Biochemist: How does a nanobody grip a greasy patch bordered by charges? On this thioredoxin-like protein, it has to cover hydrophobic helical side chains while accommodating the acids and lysines beside them.

The target is: MNSLLELNTTIRQKQDVIVMVTQDECAKCEILKSVIPLFEAEGDITKPVYVINLDDKDVDREKAVKLFDIMSTPVLIGYKDGELAKKFEDQVTPKNLMELDLL

The starting nanobody is: QVQLQESGGGLVQPGGSLRLSCAASGFTIRDFLMSWVRQAPGEGREWVSYIWFGSDETYYARSVKGRFTIARDNVKNTLYLLMDSLKSDDTAVYYCARSSPDSPKGTITIHWGQGTQVTVSS

Folding the sequences together gives this model.
Amino acid sequence: MNSLLELNTTIRQKQDVIVMVTQDECAKCEILKSVIPLFEAEGDITKPVYVINLDDKDVDREKAVKLFDIMSTPVLIGYKDGELAKKFEDQVTPKNLMELDLL
Amino acid sequence: QVQLQESGGGLVQPGGSLRLSCAASGFTIRDFLMSWVRQAPGEGREWVSYIWFGSDETYYARSVKGRFTIARDNVKNTLYLLMDSLKSDDTAVYYCARSSPDSPKGTITIHWGQGTQVTVSS
């Protein structure tokens, strides 16, 4: 379960985070999520990764879509010092996770 | 009837090279996340390398980076692992794996080959 409120708090505290926005019935989303544990175990990503599923009952879909300006899924977003620093939204790949970790 | 058949394993001296092959049938390998995974005696499975679907993006575990190369031949529908500078720690059974989504459940299913033994003697 991912909390949009918890994420919002972390960003306001200017902590560096990675956000992955997903939705149900998104094959690319599930495969992309599956590499996160591999990257964490190898130390290839060190920032917290928040996975926000637009179809989660605890997520306000319309608010999340507007907040992250979502056109498709998956989307990867990197926050640096409380600001959106980079967003990947077309042809997202696992390398983009490592790029966001290096911001 | 997804099938993955590994070959090319064997006994090799340290510093040597091997090329593993994984012939795929029942699907098009370009459309899936394809991986090499190894299991040493008495150990769990360790992800070695993958190649992302639809692109040439690759990933390597730190233990093999710079020594191993994953490649995909879309004409032959075959995945390769080129292994150079082999060490005794590389001794393992090497598996070809396909990751596919298990829609609509929102999970993934991994299809495994039978494995090919690589032994680096020292």
């Amino acid at each position: 379960m991912n909390s949009l409120l918890e994420l919002n708090t972390t960003i306001r505290q200017k902590q560096d985070v990675i956000v992955m926005v997903t939705q149900d019935e998104c094959a690319k989303c599930e495969i992309l999520k599956s590499v996160i544990p591999l990257f964490e175990a190898e130390g290839d990503i060190t920032k917290p990764v928040y996975v926000i599923n637009l179809d989660d009952k605890d997520v306000d879909r319309e608010k999340a879509v507007k907040l992250f300006d979502i056109m498709s899924t998956p989307v990867l977003i990197g926050y640096k010092d409380g600001e959106l620093a980079k967003k990947f939204e077309d042809q997202v790949t696992p390398k983009n996770l490592m790029e966001l970790d290096l911001l | 009837q997804v099938q993955l058949q590994e070959s090319g394993g064997g006994l090799v001296q340290p510093g040597g090279s091997l090329r593993l092959s994984c012939a795929a049938s029942g699907f098009t390998i370009r459309d899936f996340l394809m991986s090499w995974v190894r299991q040493a005696p008495g150990e769990g499975r360790e992800w070695v390398s993958y190649i992302w679907f639809g692109s040439d993006e690759t990933y390597y575990a730190r233990s093999v980076k710079g020594r191993f190369t994953i490649a995909r031949d879309n004409v032959k529908n075959t995945l390769y692992l080129l292994m150079d500078s082999l060490k005794s720690d590389d001794t393992a059974v090497y598996y070809c794996a396909r990751s596919s989504p298990d829609s609509p459940k929102g999970t993934i299913t991994i299809h495994w080959g039978q494995g090919t033994q690589v032994t680096v003697s020292s």

Structural biologist: It starts with binder L33, W47, Y50 and W52 over the patch formed by target I31, L32, V35, L38, F39 and P94, and polar groups around the edge. All structures and binding effects here are computed, with no experimental measurements behind them. Numbering is sequential along each chain and follows no antibody scheme.

Biochemist: Call the best design at each point the parent. Tell me plainly whether F53->T with Y59->T, both in CDR2, helps or harms binding.

Structural biologist: It is predicted to harm it. In the parent, binder F53 rests on target K28 and I31, while binder Y59 lies against target F39 and D44 and hydrogen-bonds to the latter. The variant has no reliable pose. Threonine probably lacks the reach of these rings, but I can't apportion the loss between them.

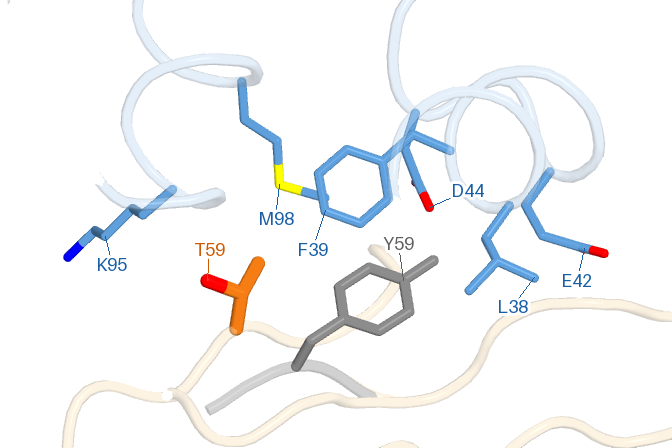
The Y59->T change near target F39, D44 and M98, with the old side chain gray, the new one orange and target residues blue. Each close-up shows one of several predicted models, with close polar atoms joined by dashes; only those that persist from model to model count as bonds in the text.

Biochemist: Does T107->G in CDR3 make the association less stable?

Structural biologist: No, the modelled association becomes more stable, and this becomes the parent. Binder T107 only grazes target E30, whereas glycine hydrogen-bonds to it through the backbone. Removing the branched side chain may let the loop settle closer. Elsewhere, binder W47 gains target E42, and binder Y59 meets target P94 and shifts its hydrogen bond from D44 to the K95 backbone.

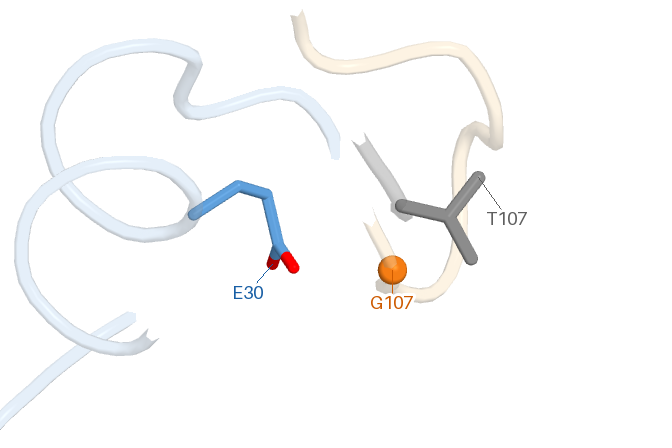
The T107->G change beside target E30.

Biochemist: How would you describe the impact of G107->L?

Structural biologist: Strongly negative, by prediction. Glycine offers that backbone bond to target E30, and with leucine the binder can't be placed with confidence. I infer that the loop has little room for bulk here, or needs glycine's backbone freedom.

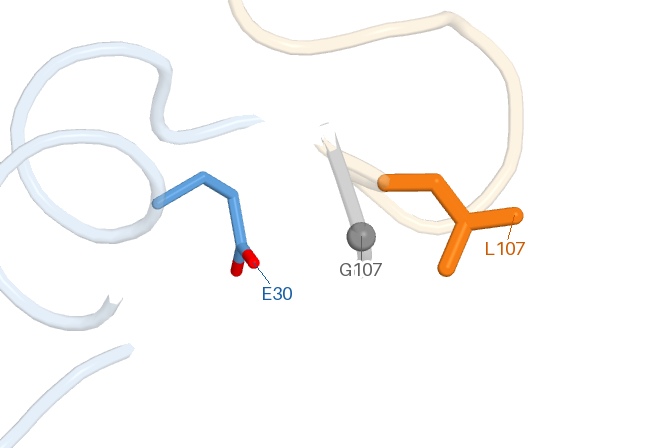
The G107->L change beside target E30.

Biochemist: Should I worry about what S99->L in CDR3 does to binding?

Structural biologist: Yes, binding is predicted to worsen. Binder S99 brushes target I31, and leucine merely brushes I31 and S34. It seems to add hydrophobic bulk without burying it well, though such faint contacts explain little.

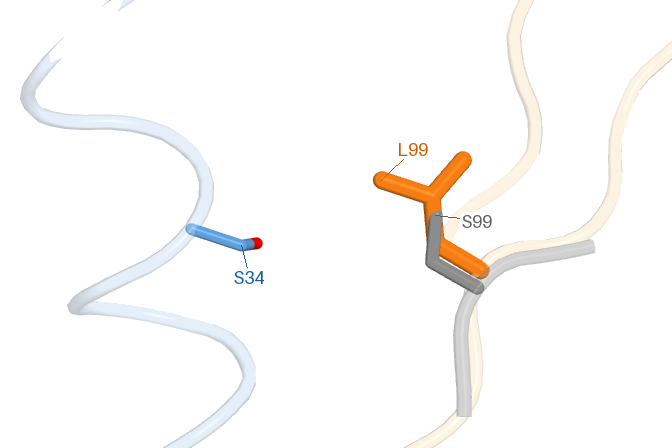
The S99->L change beside target S34.

Biochemist: Is the CDR2 variant E57->R worse at binding than the parent?

Structural biologist: Yes, far worse in the predictions. Binder E57 lies against target T93 and K95, hydrogen-bonding to T93 and the K95 backbone. Arginine yields no dependable pose. It replaces a hydrogen-bond acceptor with a long, positive donor beside a lysine, which is probably a poor match.

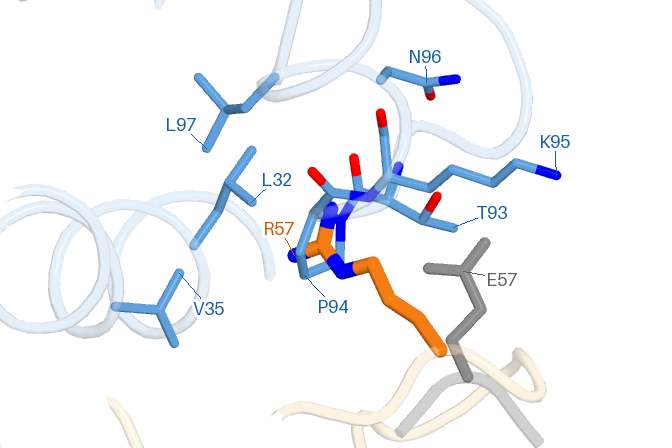
The E57->R variant laid onto the parent's pose, near target T93, P94 and K95.

Biochemist: Does Y50->P, also in CDR2, help or harm?

Structural biologist: It harms predicted binding severely. Binder Y50 covers target V35, L38 and F39, in the middle of the hydrophobic patch, and the proline variant has no trustworthy placement. Proline removes both the aromatic surface and a backbone NH, so lost packing and a distorted strand are each plausible.

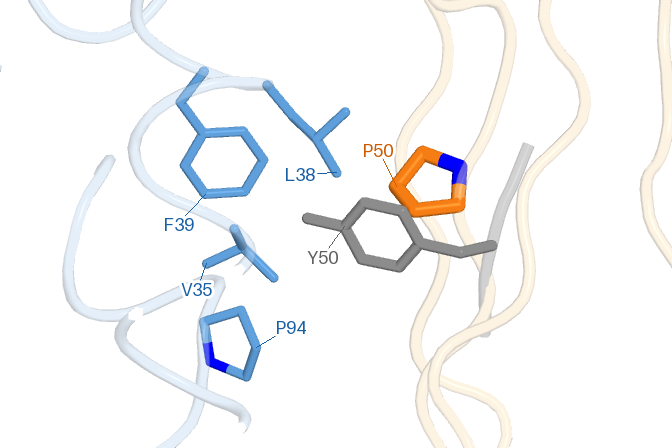
The Y50->P change among target V35, L38, F39 and P94.

Biochemist: Does I108->Q in CDR3 make the complex less stable?

Structural biologist: Yes, it is computed to be much less stable. Binder I108 sits against target E30 and S34, while glutamine leaves the pose uncertain. Those neighbors are polar, but they also have carbon atoms to pack against, and a compact nonpolar side chain apparently suits them better than a flexible amide.

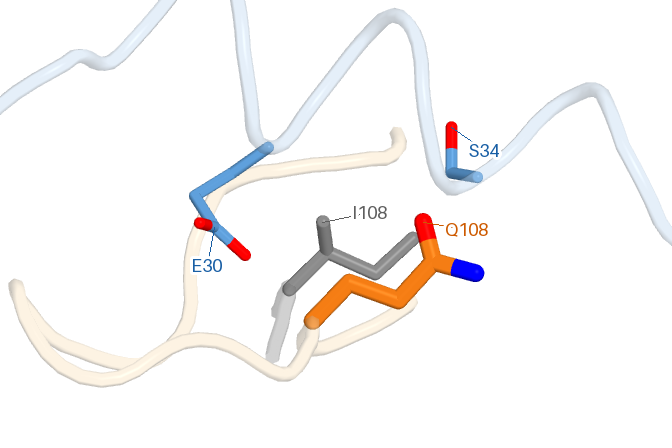
The I108->Q change beside target E30 and S34.

Biochemist: What impact does E57->W have?

Structural biologist: The expected impact is negative. Tryptophan spreads over target F39, P94, K95 and M98, but gives up glutamate's hydrogen bonds to T93 and the K95 backbone. Binder Y59 moves its contacts from target P94 and K95 to E42 and D44, and binder I108 loses target S34. The added packing seems insufficient to repay the lost bonds.

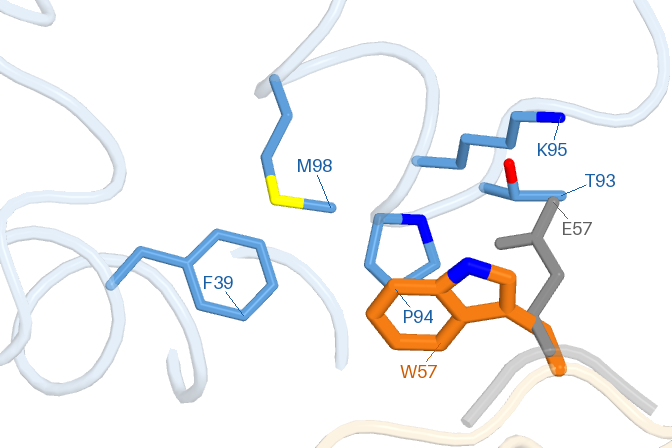
The E57->W change among target F39, T93, P94, K95 and M98.

Biochemist: Is G107->R cause for concern?

Structural biologist: Yes, predicted binding weakens. One might imagine a salt bridge with target E30 replacing glycine's backbone bond, but no credible pose supports that. Threonine, leucine and arginine all trail glycine, which suggests that smallness or flexibility matters more here than complementary charge.

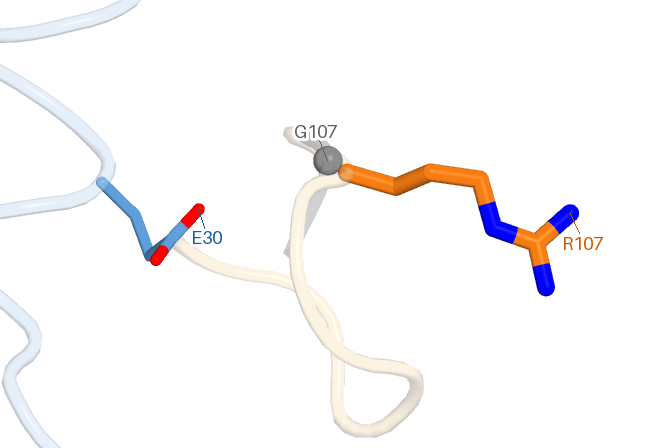
The G107->R change beside target E30.

Biochemist: Is the variant with F53->P in CDR2 and S100->A in CDR3 worse than the parent?

Structural biologist: No, it's predicted to be better, and both changes carry forward. Binder F53's contacts with target K28 and I31 disappear, and proline makes no lasting replacement. Binder A100 grazes target I31, where serine has no consistent contact. Meanwhile, target D44 regains packing and a hydrogen bond from binder Y59, and gains a salt bridge with binder R62. Y59 leaves target P94 and K95, and binder W47 leaves target E42. The arrangement around D44 may account for the benefit, but neither change can be credited alone.

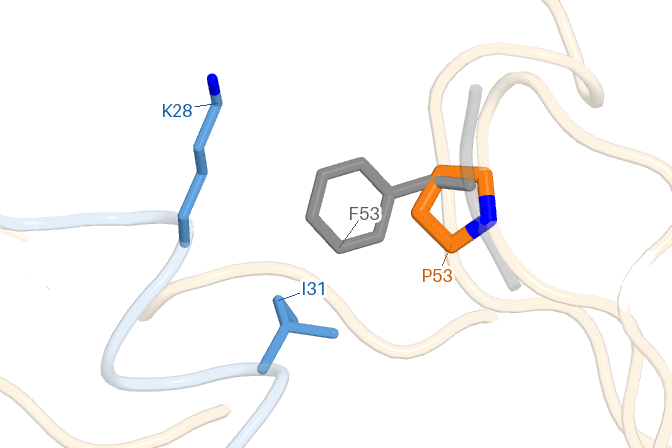
The F53->P change near target K28 and I31.

Biochemist: Plainly, does L33->F in CDR1 help or harm?

Structural biologist: It harms modelled binding greatly. Binder L33 rests on target I31, and phenylalanine leaves no convincing pose. Both are hydrophobic, so I suspect shape: a broad, rigid ring may not fit against the helix where leucine does.

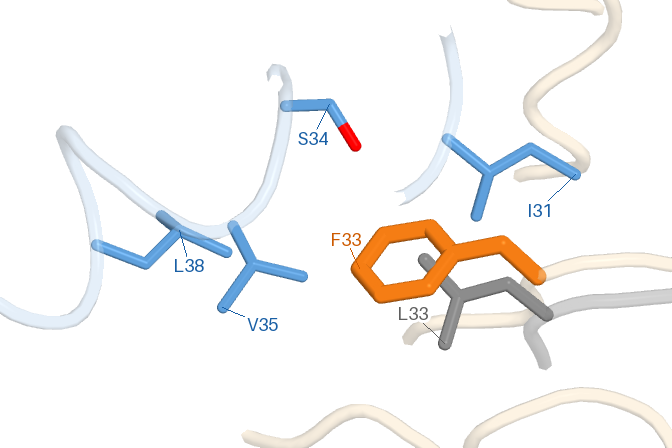
The L33->F change near target I31, S34, V35 and L38.

Biochemist: Does Y59->M destabilize the association?

Structural biologist: Yes, the predicted loss is large. Binder Y59 now contacts target F39, E42, D44 and M98, with a hydrogen bond to D44. Methionine keeps only F39 and M98. Tyrosine appears to do two jobs at this boundary, covering hydrophobic surface with its ring while offering a hydroxyl to the acidic edge.

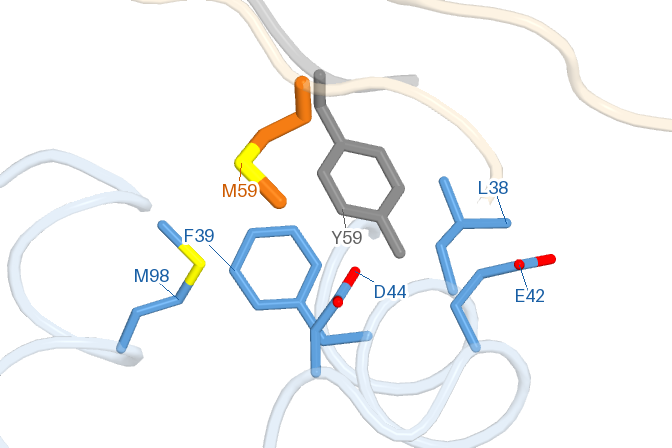
The Y59->M change among target F39, E42, D44 and M98.

Biochemist: How would you describe the effect of I108->V?

Structural biologist: Negative, according to the prediction. Valine touches the same target residues as isoleucine does in this parent, E30, I31 and S34, while binder Y59 loses its packing against target D44. Having one carbon fewer may loosen the fit, but the local contacts don't show why it falls behind.

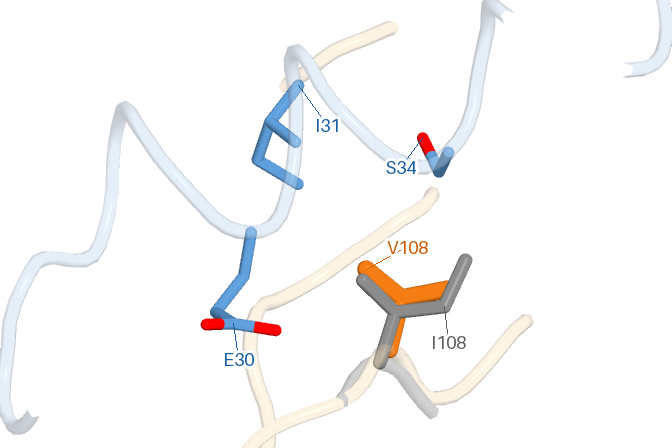
The I108->V change beside target E30, I31 and S34.

Biochemist: Should I worry about combining S99->R with I108->V?

Structural biologist: Yes, binding is expected to worsen. Arginine extends serine's glancing contact with target I31 to S34 and L38, and valine keeps isoleucine's partners. Binder W47, W52 and E57 gain packing on target E42, V35 and T93, respectively. However, E57 loses its bond to the target K95 backbone, and binder Y59 lets go of target D44. Those losses may outweigh the packing, though valine alone also trails this parent, so arginine's share is unclear.

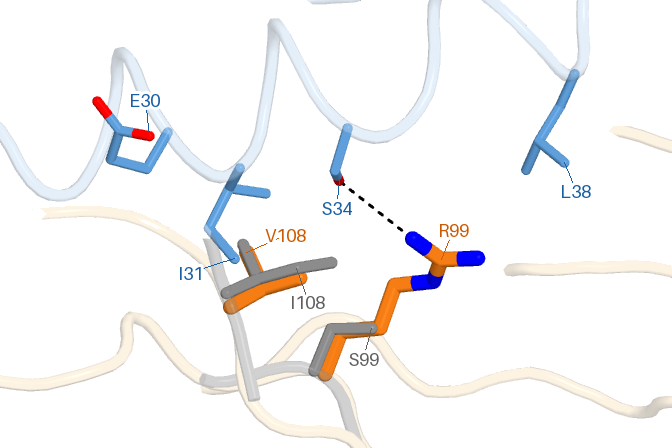
The S99->R and I108->V changes near target E30, I31, S34 and L38.

Biochemist: Is L33->Y with Y59->L worse than the parent?

Structural biologist: Yes, far worse as modelled. The parent has binder L33 on target I31 and binder Y59 spanning target F39, E42, D44 and M98, whereas the variant's placement is unresolved. A ring at 33 may crowd the helix, and leucine at 59 has no hydroxyl for D44. Either or both could be responsible.

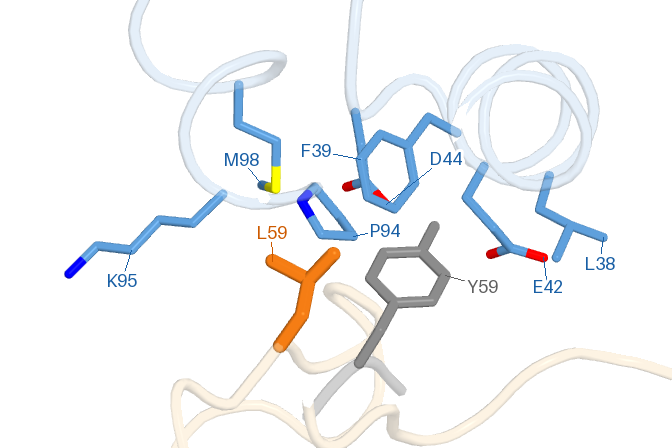
The Y59->L change near target F39, E42, D44 and M98.

Biochemist: Does S103->L in CDR3 help or harm binding?

Structural biologist: It helps predicted binding greatly, and this becomes the parent. Binder S103 has no persistent partner, while leucine reaches target E25 and A27. Binder Y59 also picks up target L38. Leucine probably extends the interface by covering alanine's methyl group and the carbon portion of glutamate, without sacrificing an existing contact.

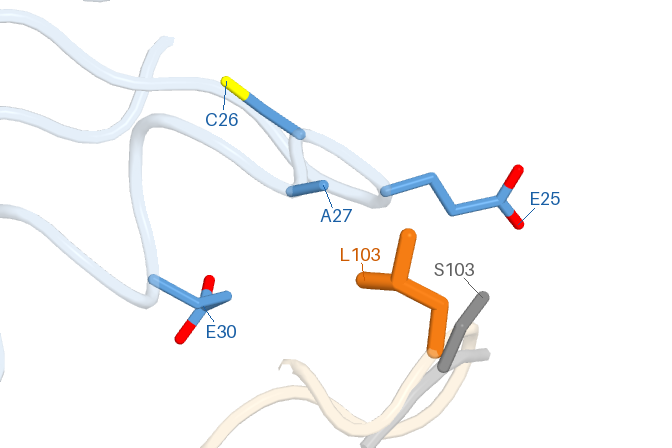
The S103->L change near target E25, C26, A27 and E30.

Biochemist: Does E57->Y make the association less stable?

Structural biologist: Yes, much less stable in the prediction. Tyrosine lies on target P94 and K95 but makes neither of glutamate's bonds to T93 and the K95 backbone. Binder Y59 also loses target L38 and M98, although binder I108 gains target I31. Taken with arginine and tryptophan, this suggests that the site prefers a carboxylate to a larger side chain.

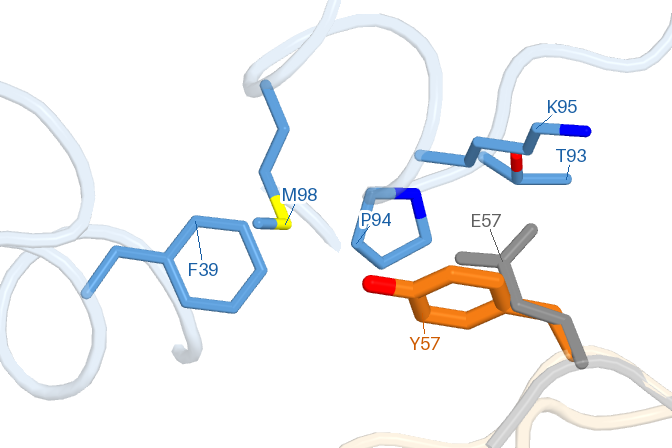
The E57->Y change near target T93, P94, K95 and M98.

Biochemist: What is the impact of I108->V on the parent carrying L103?

Structural biologist: The predicted impact is negligible, so the parent stays. Isoleucine contacts target E30 and S34, and valine keeps both and adds I31. The same change is unfavorable in the previous parent, so its cost seems to depend on the rest of the loop. Perhaps binder L103 supplies enough support to make the missing carbon matter less.

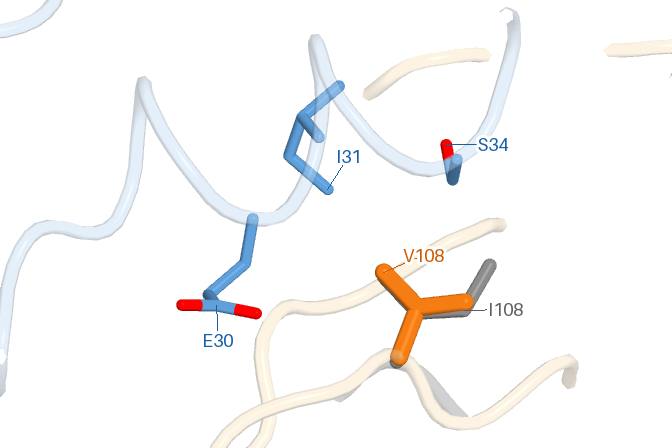
The I108->V change beside target E30, I31 and S34.

Biochemist: Which design ranks highest overall?

Structural biologist: The one carrying F53->P, S100->A, L103 in place of S103, and T107->G. It is predicted to bind far better than the start, and its interface is modelled with confidence.

Its sequence is: QVQLQESGGGLVQPGGSLRLSCAASGFTIRDFLMSWVRQAPGEGREWVSYIWPGSDETYYARSVKGRFTIARDNVKNTLYLLMDSLKSDDTAVYYCARSAPDLPKGGITIHWGQGTQVTVSS

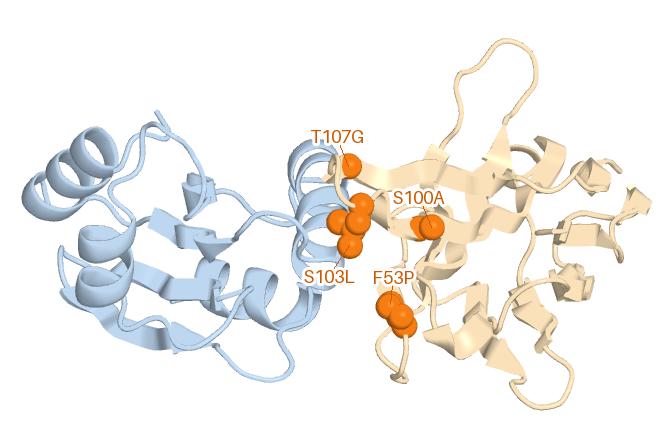
The whole final complex, with the target pale blue, the binder pale orange and side chains that differ from the start as orange spheres.

Biochemist: So what does this target want from a binder?

Structural biologist: The predictions favor a closely fitted hydrophobic center, with binder L33 on target I31 and the ring of binder Y50 over target V35, L38, F39 and P94. Binder W47 and W52 add packing, though no variant tests them.

At the edge, they favor specific polar partners. Binder E57 offers a carboxylate to target T93 and the K95 backbone, and binder Y59 combines aromatic packing with a hydrogen bond to target D44. Binder R62, also untested, forms a salt bridge with that aspartate. In CDR3, they favor leucine at 103 against target E25 and A27, glycine at 107 for a backbone bond to target E30, and isoleucine at 108, with valine comparable once L103 is present. Binder P53 and A100 are supported only as a pair.

On the binder, the predictions argue against a ring at 33, proline at 50, bulk at 99 or 107 and glutamine at 108, and against trading the hydrogen bonds at 57 or 59 for hydrophobic contact alone.